The target was a tetratricopeptide repeat protein from Sphingomonas aerolata.

Target sequence: MARRASRDHPDRSARAALDGRRSGADRWRAGARPWLERALAQTPADSKARAEVLEKLGRRAEAVKLVETLRSETPHDRSLAALHARLLITQGQPGRARTVLAQ

Starting antibody Fv, numbered sequentially along each chain: VH: EVQLVESGGGLVQPGGSLRLSCAASGFTISDYWIHWVRQAPGKGLEWVAKINADLNIIYYADSVKGRFTISADTSKNTAYLQMNSLRAEDTAVYYCSRGTARKKSRGLDYWGQGTLVTVSS VL: DIQMTQSPSSLSASVGDRVTITCRASQDIYSYLAWYQQKPGKAPKLLIYSASTLQSGVPSRFSGSRSGTDFTLTISSLQPEDFATYYCQQYGNRRLRTFGQGTKVEIK

The two are predicted to dock like this:
């Protein structure tokens, strides 16, 4: 039953579009945005995946809010801490990122 | 001043329904988790449900899952607990309380006075 | 599911006594445990969060500690107003909250 996901490949399409570019303008490539919006609609509200999709959509403030909320409920989740730190670095707060990673 | 006021408790027959309200003042409910906790007469505290209204994230205790629905109306700064298919064991004082802010986990720092729900034939 | 085992279920003590109440978690909850005091007919009151941090306005005779999955609430010198039931609550699980069954403290 896995064929529909493999044919659409929303995460692959979004990843390919973003991996080919490192500037903020590249996040708006027409091929990637529709896939990211579909992925957002399908991610659980309480998931790291939703935060990652929000980040890729350039909705960084929403991604930070979600990660902070998830971490307040599971403060020792290392994968959430890594995502939180990445978001903080992107916001120009590397000192805060180091604090998050040091625990 | 932070306040939470529960209302909507009362007497109901088994299988019936009630809707509890938790009116908040002195803070914005979408900035916090809002919890329902109940206490049967002479018994301990039992956590029931919580909601983050800003992100629409909701969790329930197994004992109420499928029967109770927590919700919030941020324009009224009020949370709700819709209780359906009520049973005698749901008889309790129901408290609402303010939980963890998004950035810090600190337990349940403010509580309402409670509202009594009695499920009896 | 995380079970919280609280002991004792009740105790009697005199004013001035050191009182200790324990909770054990069935799995690791790190330091994410709170203690509450509840007096008859009233809502619970938060005393301690993060295992050992005193809530604002709580007297310094209350303290909390952690050793692994064992948590302790201590009242260093029991006062008459400390007659109450005490509950621990875990919040190390994002989805669920669990209370201990409570400890009733009676003043002799």
């Amino acid at each position: 039953m896995a064929r529909r996901a493999s044919r659409d490949h929303p995460d692959r399409s979004a990843r390919a579009a973003l991996d080919g570019r490192r500037s903020g303008a590249d996040r708006w490539r027409a091929g990637a945005r529709p896939w990211l919006e579909r992925a957002l609609a399908q991610t659980p509200a309480d998931s790291k995946a939703r935060a990652e999709v929000l980040e890729k959509l350039g909705r960084r403030a929403e991604a930070v809010k979600l990660v902070e909320t998830l971490r307040s409920e599971t403060p020792h989740d290392r994968s959430l801490a890594a995502l939180h730190a990445r978001l903080l670095i992107t916001q120009g707060q590397p000192g805060r990122a180091r604090t998050v990673l040091a625990q | 001043e932070v306040q939470l006021v529960e209302s909507g408790g009362g007497l109901v027959q088994p299988g019936g329904s009630l809707r509890l309200s938790c009116a908040a003042s002195g803070f914005t409910i979408s900035d916090y988790w809002i919890h329902w906790v109940r206490q049967a007469p002479g018994k301990g505290l039992e956590w029931v449900a919580k909601i983050n209204a800003d992100l629409n994230i909701i969790y329930y205790a197994d004992s109420v899952k499928g029967r109770f629905t927590i919700s919030a109306d941020t324009s009224k700064n009020t949370a709700y607990l819709q209780m359906n298919s009520l049973r005698a064991e749901d008889t309790a004082v129901y408290y609402c309380s303010r939980g963890t802010a998004r950035k810090k986990s600190r337990g349940l720092d403010y509580w309402g006075q409670g509202t009594l729900v009695t499920v009896s034939s | 599911d995380i079970q919280m085992t609280q002991s004792p279920s009740s105790l009697s003590a005199s004013v001035g006594d050191r009182v200790t109440i324990t909770c054990r978690a069935s799995q690791d909850i790190y330091s994410y445990l709170a203690w509450y005091q509840q007096k008859p007919g009233k809502a619970p009151k938060l005393l301690i969060y993060s295992a050992s941090t005193l809530q604002s306005g709580v007297p310094s005779r209350f303290s909390g500690s952690r050793s692994g999955t064992d948590f302790t609430l201590t009242i260093s010198s029991l006062q008459p107003e400390d007659f109450a039931t005490y509950y621990c609550q875990q919040y190390g699980n994002r989805r669920l909250r669990t209370f201990g069954q409570g400890t009733k403290v009676e003043i002799k």

All structures and binding outcomes here were computed, and none was measured.

## Candidate 1

VH Leu55Arg/VL Tyr30Arg replaced a leucine resting against target Leu66 and Thr69 and a tyrosine lying on target His76. Taken together, the mutations appeared to strongly disfavor predicted binding. No reliable binding geometry emerged. Putting charge at two packing positions was probably costly, though neither mutation could be blamed individually.

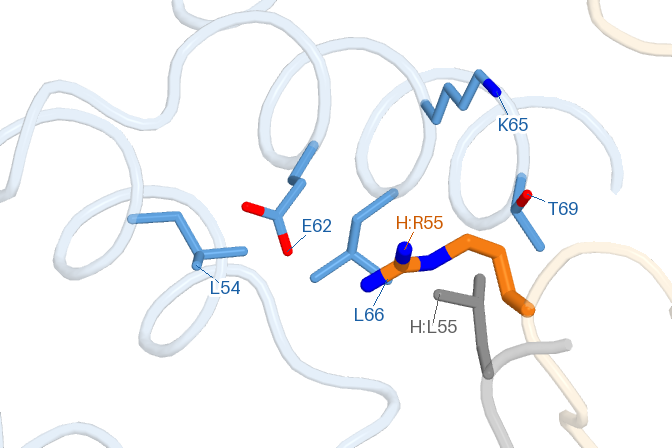
VH Leu55Arg is shown with target Leu54, Glu62, Lys65, Leu66 and Thr69, with the old side chain gray, the new one orange and target residues blue. These views use one predicted model apiece and draw its polar contacts as dashes; only those that persist from model to model count as bonds in the text.

## Candidate 2

VL Arg95Gln changed a CDR-L3 residue that had no consistent contact with the target. Under this mutation, predicted affinity held steady, and the starting design remained the baseline. The glutamine only grazed target Asp46, suggesting that neither side chain contributed much.

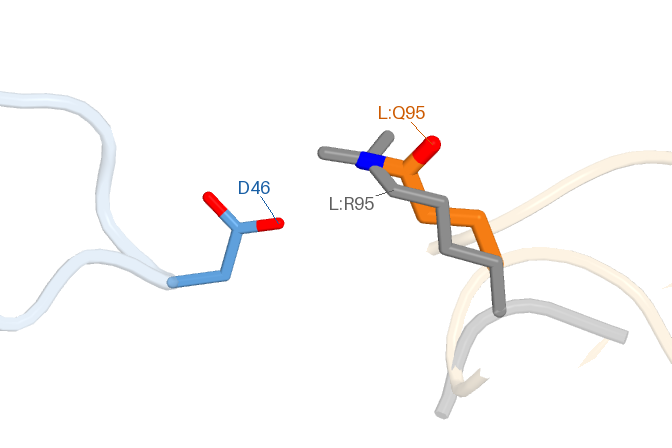
VL Arg95Gln is shown with target Asp46.

## Candidate 3

VH Asn52Thr altered a CDR-H2 residue that just brushed target Thr69. Relative to the baseline, it was predicted to be neutral for binding, and it was not kept. The threonine settled against target Thr69, and VH Leu55 reached target Lys65. VH Arg102 gained a hydrogen bond to target Thr69 but also approached the positive charge of target Lys65, which may have offset the gains.

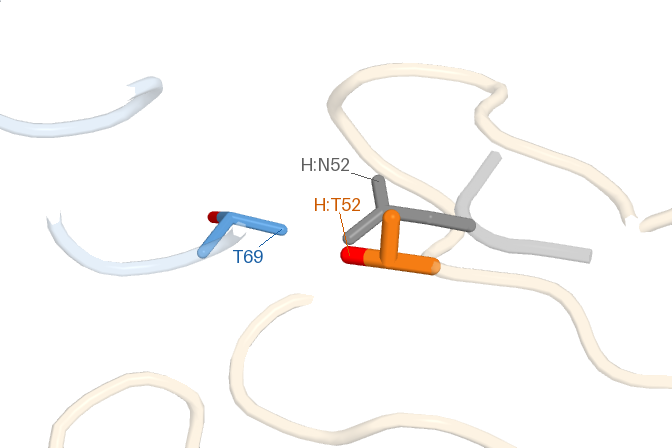
VH Asn52Thr is shown with target Thr69.

## Candidate 4

In VH Arg102Trp/VL Gly92Leu/VL Asn93Ile, the original arginine lay against target Lys65 and Thr69 and made a backbone hydrogen bond to target Ser72. Both VL residues skimmed target Glu73. With these mutations, the Fv was expected to grip the target less well. The complex could not be modelled with confidence, so crowding by the larger hydrophobic side chains was only a possible explanation.

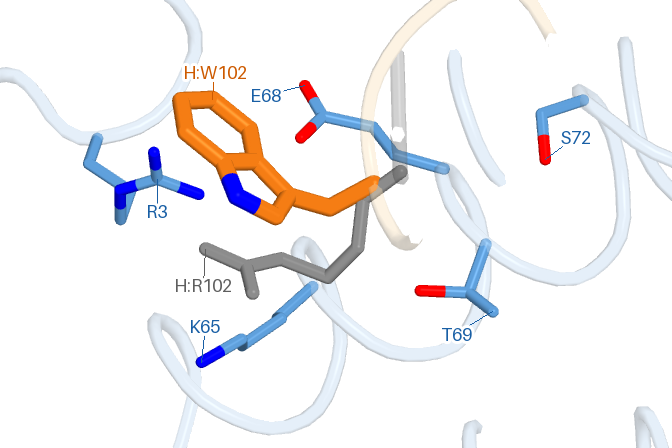
VH Arg102Trp is shown with target Arg3, Lys65, Glu68, Thr69 and Ser72.

## Candidate 5

Next came VH Trp33Leu/VH Lys104Asn/VL Tyr32Trp. VH Trp33 had covered target Thr69 and Glu73, hydrogen bonding to the latter. The lysine had grazed target Ser72, and the tyrosine had rested on target Pro75 and His76. The combination rendered the Fv less sticky in the prediction.

VH Leu33 hardly reached target Glu73, VH Asn104 had no lasting contact, and VL Trp32 retained only target Pro75. VH Ala101 gained a backbone hydrogen bond to target Ser72, while VH Lys103 left target Glu68. Losing the broad, hydrogen-bonding ring of VH Trp33 was a plausible cause, but it was not isolated.

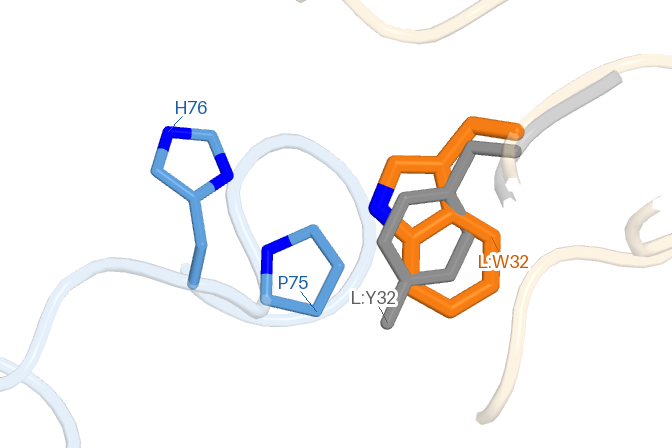
VL Tyr32Trp is shown with target Pro75 and His76.

## Candidate 6

VH Ile57Tyr replaced a side chain nestled against the target loop at Ala45 and Asp46. Taken on its own, it appeared to disfavor binding in the calculation. There was no dependable placement to read contacts from, but the longer aromatic side chain may not have fitted where isoleucine did.

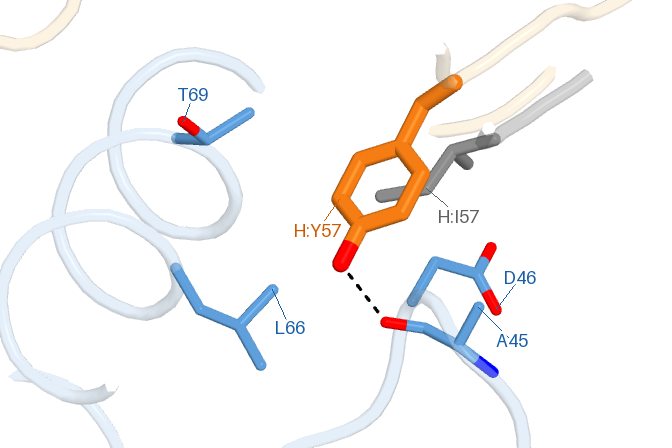
VH Ile57Tyr is shown with target Ala45, Asp46, Leu66 and Thr69.

## Candidate 7

VH Thr100Asn changed a CDR-H3 residue that leaned on target Ser72. Under this mutation, predicted affinity went up, and the candidate became the baseline.

The asparagine hydrogen bonded to the backbone of target Ser72 and to target Glu73, while VL Arg94 gained a salt bridge to target Asp46. An asparagine amide reaches farther than a threonine hydroxyl, which probably suited the exposed acceptors at the end of this target helix.

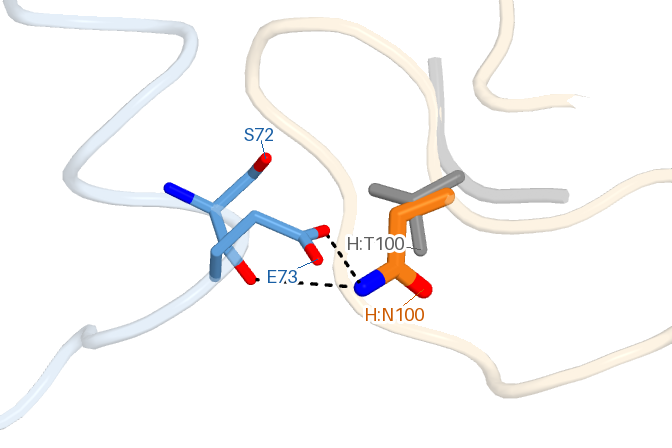
VH Thr100Asn is shown with target Ser72 and Glu73.

## Candidate 8

In VH Lys50Tyr/VH Lys104Thr/VL Arg94Leu, the first lysine had formed a salt bridge with target Glu73 and the second had brushed target Ser72. The arginine had held target Asp46 through a salt bridge and a hydrogen bond to its backbone, while lying along target Glu73 and Thr74. Relative to the baseline, the set was predicted to be highly detrimental to binding. No trustworthy arrangement resulted. Removing positive partners from both acidic target residues was the likeliest explanation.

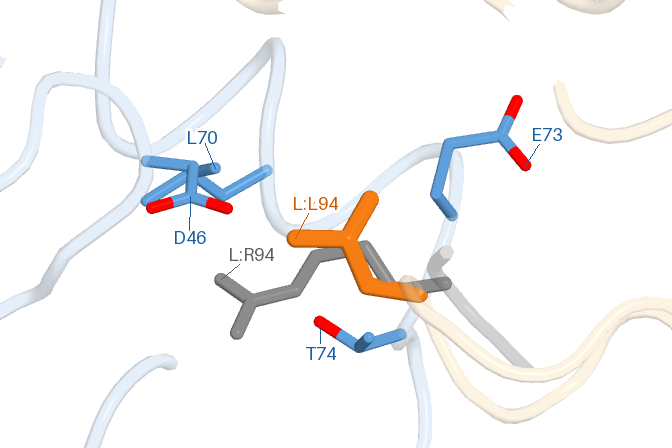
VL Arg94Leu is shown with target Asp46, Leu70, Glu73 and Thr74.

## Candidate 9

VH Trp33Gly/VH Asp54Glu changed the tryptophan on target Thr69 and Glu73 and the aspartate paired with target Lys65. With both mutations, the modelled grip was weaker.

The glutamate preserved the packing and salt bridge to target Lys65, whereas the glycine made no stable contact. VH Ala101 added a backbone hydrogen bond to target Ser72, and VL Arg94 reached target Leu70. As in candidate 5, the missing tryptophan seemed the most probable cause.

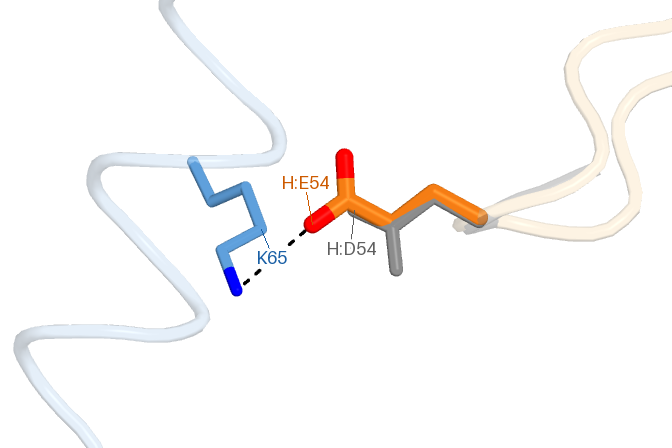
VH Asp54Glu is shown with target Lys65.

## Candidate 10

Before VH Arg102Lys/VL Tyr30Met/VL Arg94Phe, the VH arginine lay against target Lys65 and Glu68, forming a salt bridge with the latter. The tyrosine covered target His76, and the VL arginine engaged target Asp46, Glu73 and Thr74. The mutations were predicted to leave the Fv far less sticky. Its position was too uncertain to assign contacts. Phenylalanine, like leucine in candidate 8, could not replace the charge of VL Arg94, although the other mutations may also have mattered.

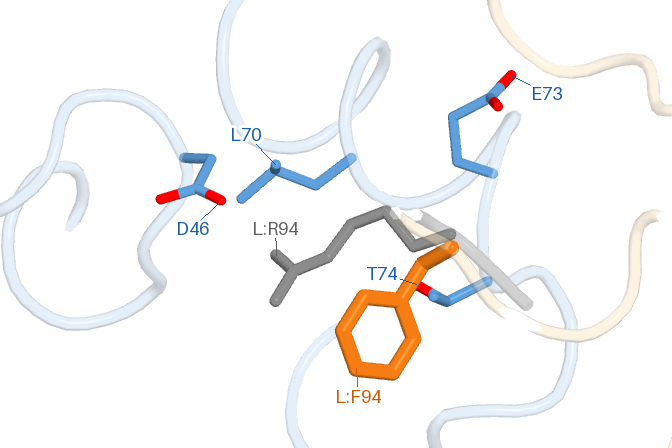
VL Arg94Phe is shown with target Asp46, Leu70, Glu73 and Thr74.

## Candidate 11

VH Ala101Ile/VL Tyr30Glu/VL Arg94Gly replaced an alanine skimming target Ser72, the tyrosine on target His76 and the arginine bridging to target Asp46. After these mutations, computed affinity was lower.

The Fv shifted, and the new residues made only glancing contact with target Ser72, His76 and Glu73, respectively. VH Trp33 left target Thr69 and VH Asn100 lost its hydrogen bonds, although VH Arg106 gained a salt bridge to target Glu73. Losing the VL contacts may have unsettled VH as well.

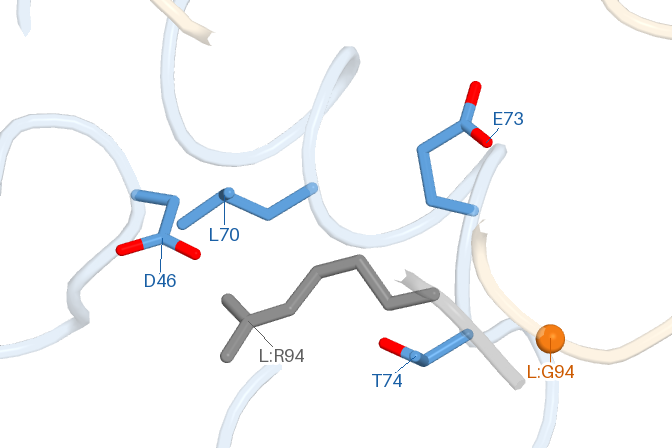
VL Arg94Gly is shown with target Asp46, Leu70, Glu73 and Thr74.

## Candidate 12

VH Leu55Phe/VH Lys104Pro changed the leucine on target Leu66 and Thr69 and the lysine that grazed target Ser72. Relative to the baseline, the pair was predicted to benefit binding, and both were carried forward.

The phenylalanine spanned target Lys65, Leu66 and Thr69, and the proline met target Pro75. Backbone-to-backbone hydrogen bonds joined VH Ala101 to target Thr69 and VH Ser105 to target Ser72. VH Arg102 traded its salt bridge with target Glu68 for a hydrogen bond to target Thr69, and VH Asn100 lost its hydrogen bonds. The ring probably covered the helix better, while proline may have reshaped CDR-H3, but this candidate could not separate those effects.

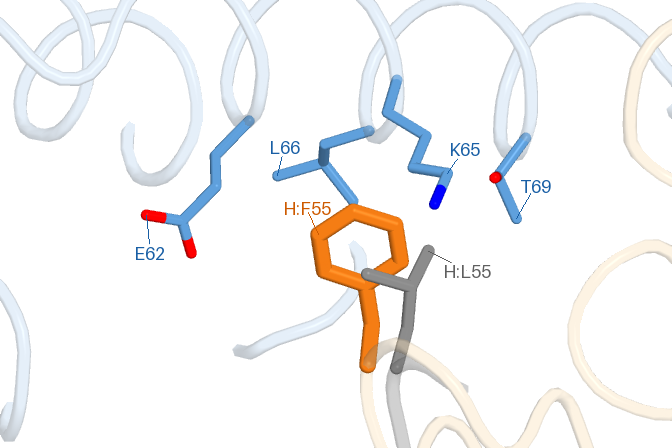
VH Leu55Phe is shown with target Glu62, Lys65, Leu66 and Thr69.

## Candidate 13

In VH Ser30Asn/VH Asn52Val/VH Ser105Gly, the first serine had no regular target partner, the asparagine now rested on target Thr69, and the second serine shared a backbone hydrogen bond with target Ser72. With these mutations, the Fv was expected to grip better, and it became the baseline.

VH Asn30 and Gly105 only brushed target Lys65 and Pro75, respectively, while VH Val52 stayed on target Thr69. VH Arg102 regained its salt bridge to target Glu68 and VH Pro104 reached target Arg71, though VH Asp54 lost its packing against target Lys65. Glycine may have let the loop settle, or valine may have suited the target threonine's methyl group. Neither was isolated, and the similarly shaped threonine at VH position 52 had been neutral earlier.

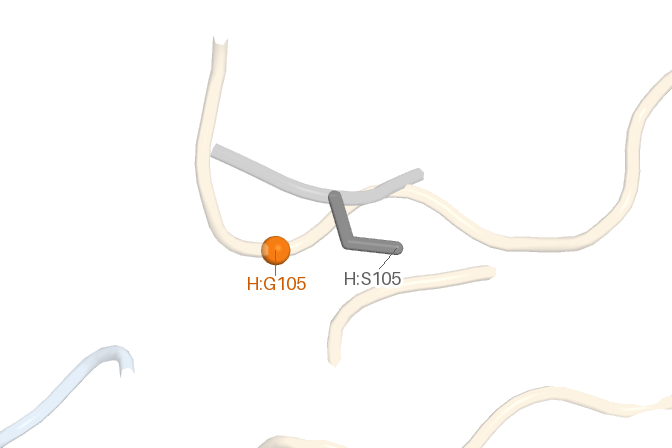
VH Ser105Gly is shown with the old binder overlaid on the new pose and no target residue near enough to draw.

## Candidate 14

VH Ile58Lys altered a residue with no persistent target contact. It rendered the modelled Fv no more or less sticky and was not retained. The lysine also found no partner, which probably explained the tolerance. VH Pro104 lost contact with target Arg71 at no evident cost.

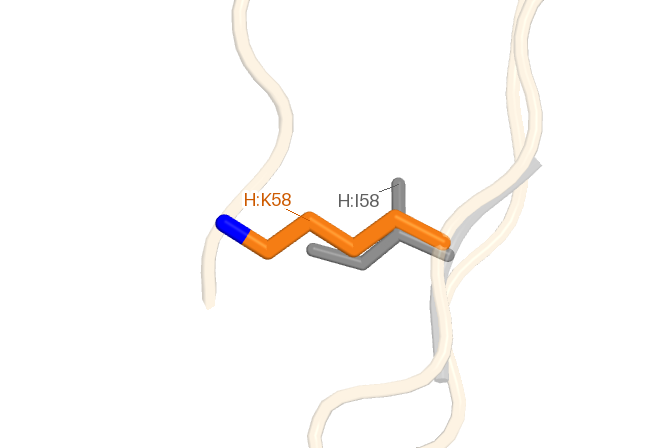
VH Ile58Lys is shown with no target residue near enough to draw.

## Candidate 15

VH Phe55Leu restored the original residue where the ring had covered target Lys65, Leu66 and Thr69. Taken on its own, the reversal appeared to disfavor predicted binding, so phenylalanine stayed.

Leucine touched the same target residues, while VL Arg94 gained target Leu70 and VH Pro104 lost target Arg71. This isolated a benefit of phenylalanine in this background. The contact partners alone did not explain it, but a broader, flatter surface against the helix might have.

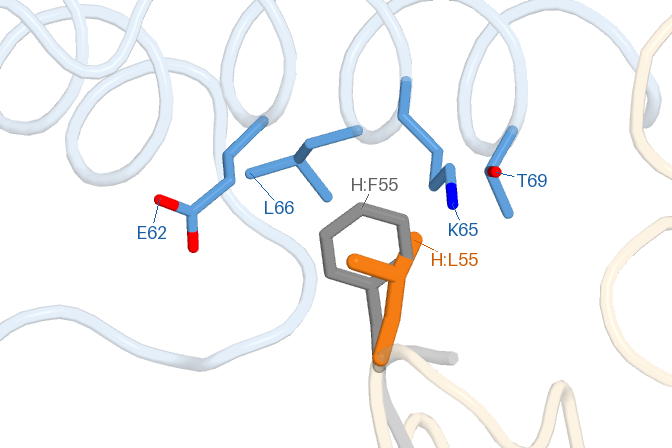
VH Phe55Leu is shown with target Glu62, Lys65, Leu66 and Thr69.

## Candidate 16

VL Tyr32Pro replaced the ring lying on target Pro75 and His76. After this mutation, predicted affinity was about the same, and the baseline stood.

Proline kept only target Pro75. VH Trp33 lost its hydrogen bond to target Glu73, and VH Pro104 left target Arg71. A new backbone hydrogen bond between VH Gly105 and target Ser72, plus VL Arg94 contact with target Leu70, may have compensated.

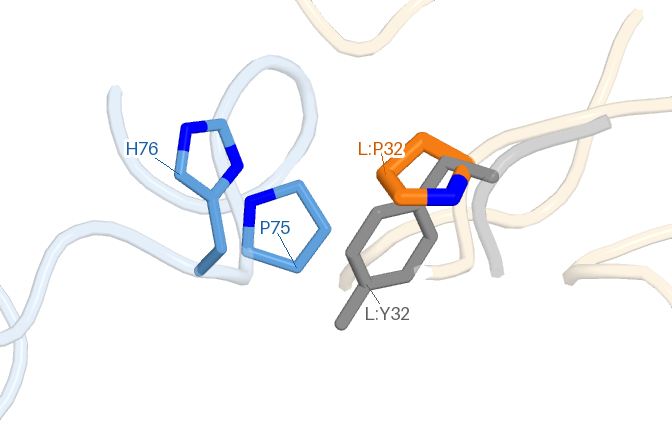
VL Tyr32Pro is shown with target Pro75 and His76.

## The resulting design

Candidate 13 was the overall best, with far better predicted binding than the start and a moderately confident modelled interface. It carried Ser30Asn/Asn52Val/Leu55Phe/Thr100Asn/Lys104Pro/Ser105Gly, all in VH.

Final sequence: VH: EVQLVESGGGLVQPGGSLRLSCAASGFTINDYWIHWVRQAPGKGLEWVAKIVADFNIIYYADSVKGRFTISADTSKNTAYLQMNSLRAEDTAVYYCSRGNARKPGRGLDYWGQGTLVTVSS VL: DIQMTQSPSSLSASVGDRVTITCRASQDIYSYLAWYQQKPGKAPKLLIYSASTLQSGVPSRFSGSRSGTDFTLTISSLQPEDFATYYCQQYGNRRLRTFGQGTKVEIK

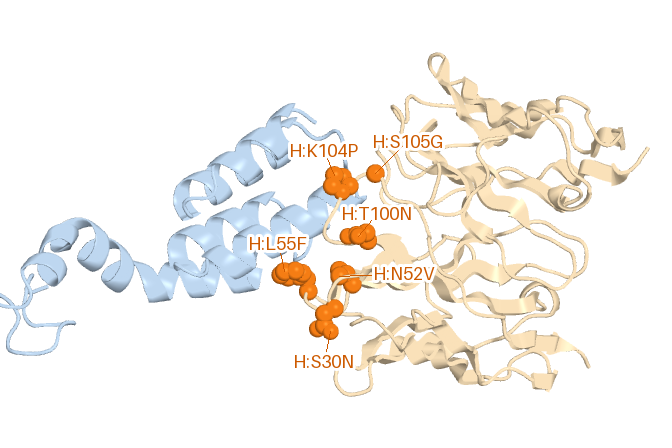
The whole final complex is shown with the target pale blue, the binder pale orange and side chains that differ from the start as orange spheres.

The predictions favored covering the target helix from Lys65 to Glu73 with nonpolar side chains flanked by complementary charges. VH Phe55, Val52 and Trp33 gathered around target Thr69, with the clearest evidence for the aromatic ring at VH position 55. Positive VH Lys50 and VL Arg97 paired with target Glu73, VH Arg102 with target Glu68, and negative VH Asp31 and Asp54 with target Lys65. At the edges, VH Ile57 and Tyr59 met the target loop around Asp46, and VL Tyr30 covered target His76.

In CDR-H3, the predictions favored VH Asn100, which helped alone even though its hydrogen bonds did not persist. VH Pro104 and Gly105 were supported only as parts of combinations. VH position 58 and VL positions 32 and 95 tolerated the single mutations tried.

The predictions argued against tyrosine at VH position 57 and, from combined mutations only, against shrinking VH Trp33, putting arginine at VH position 55, or replacing VH Lys50, VH Arg102, VL Tyr30 or VL Arg94. That last arginine was not among the final design's main contacts, so its role remained less certain.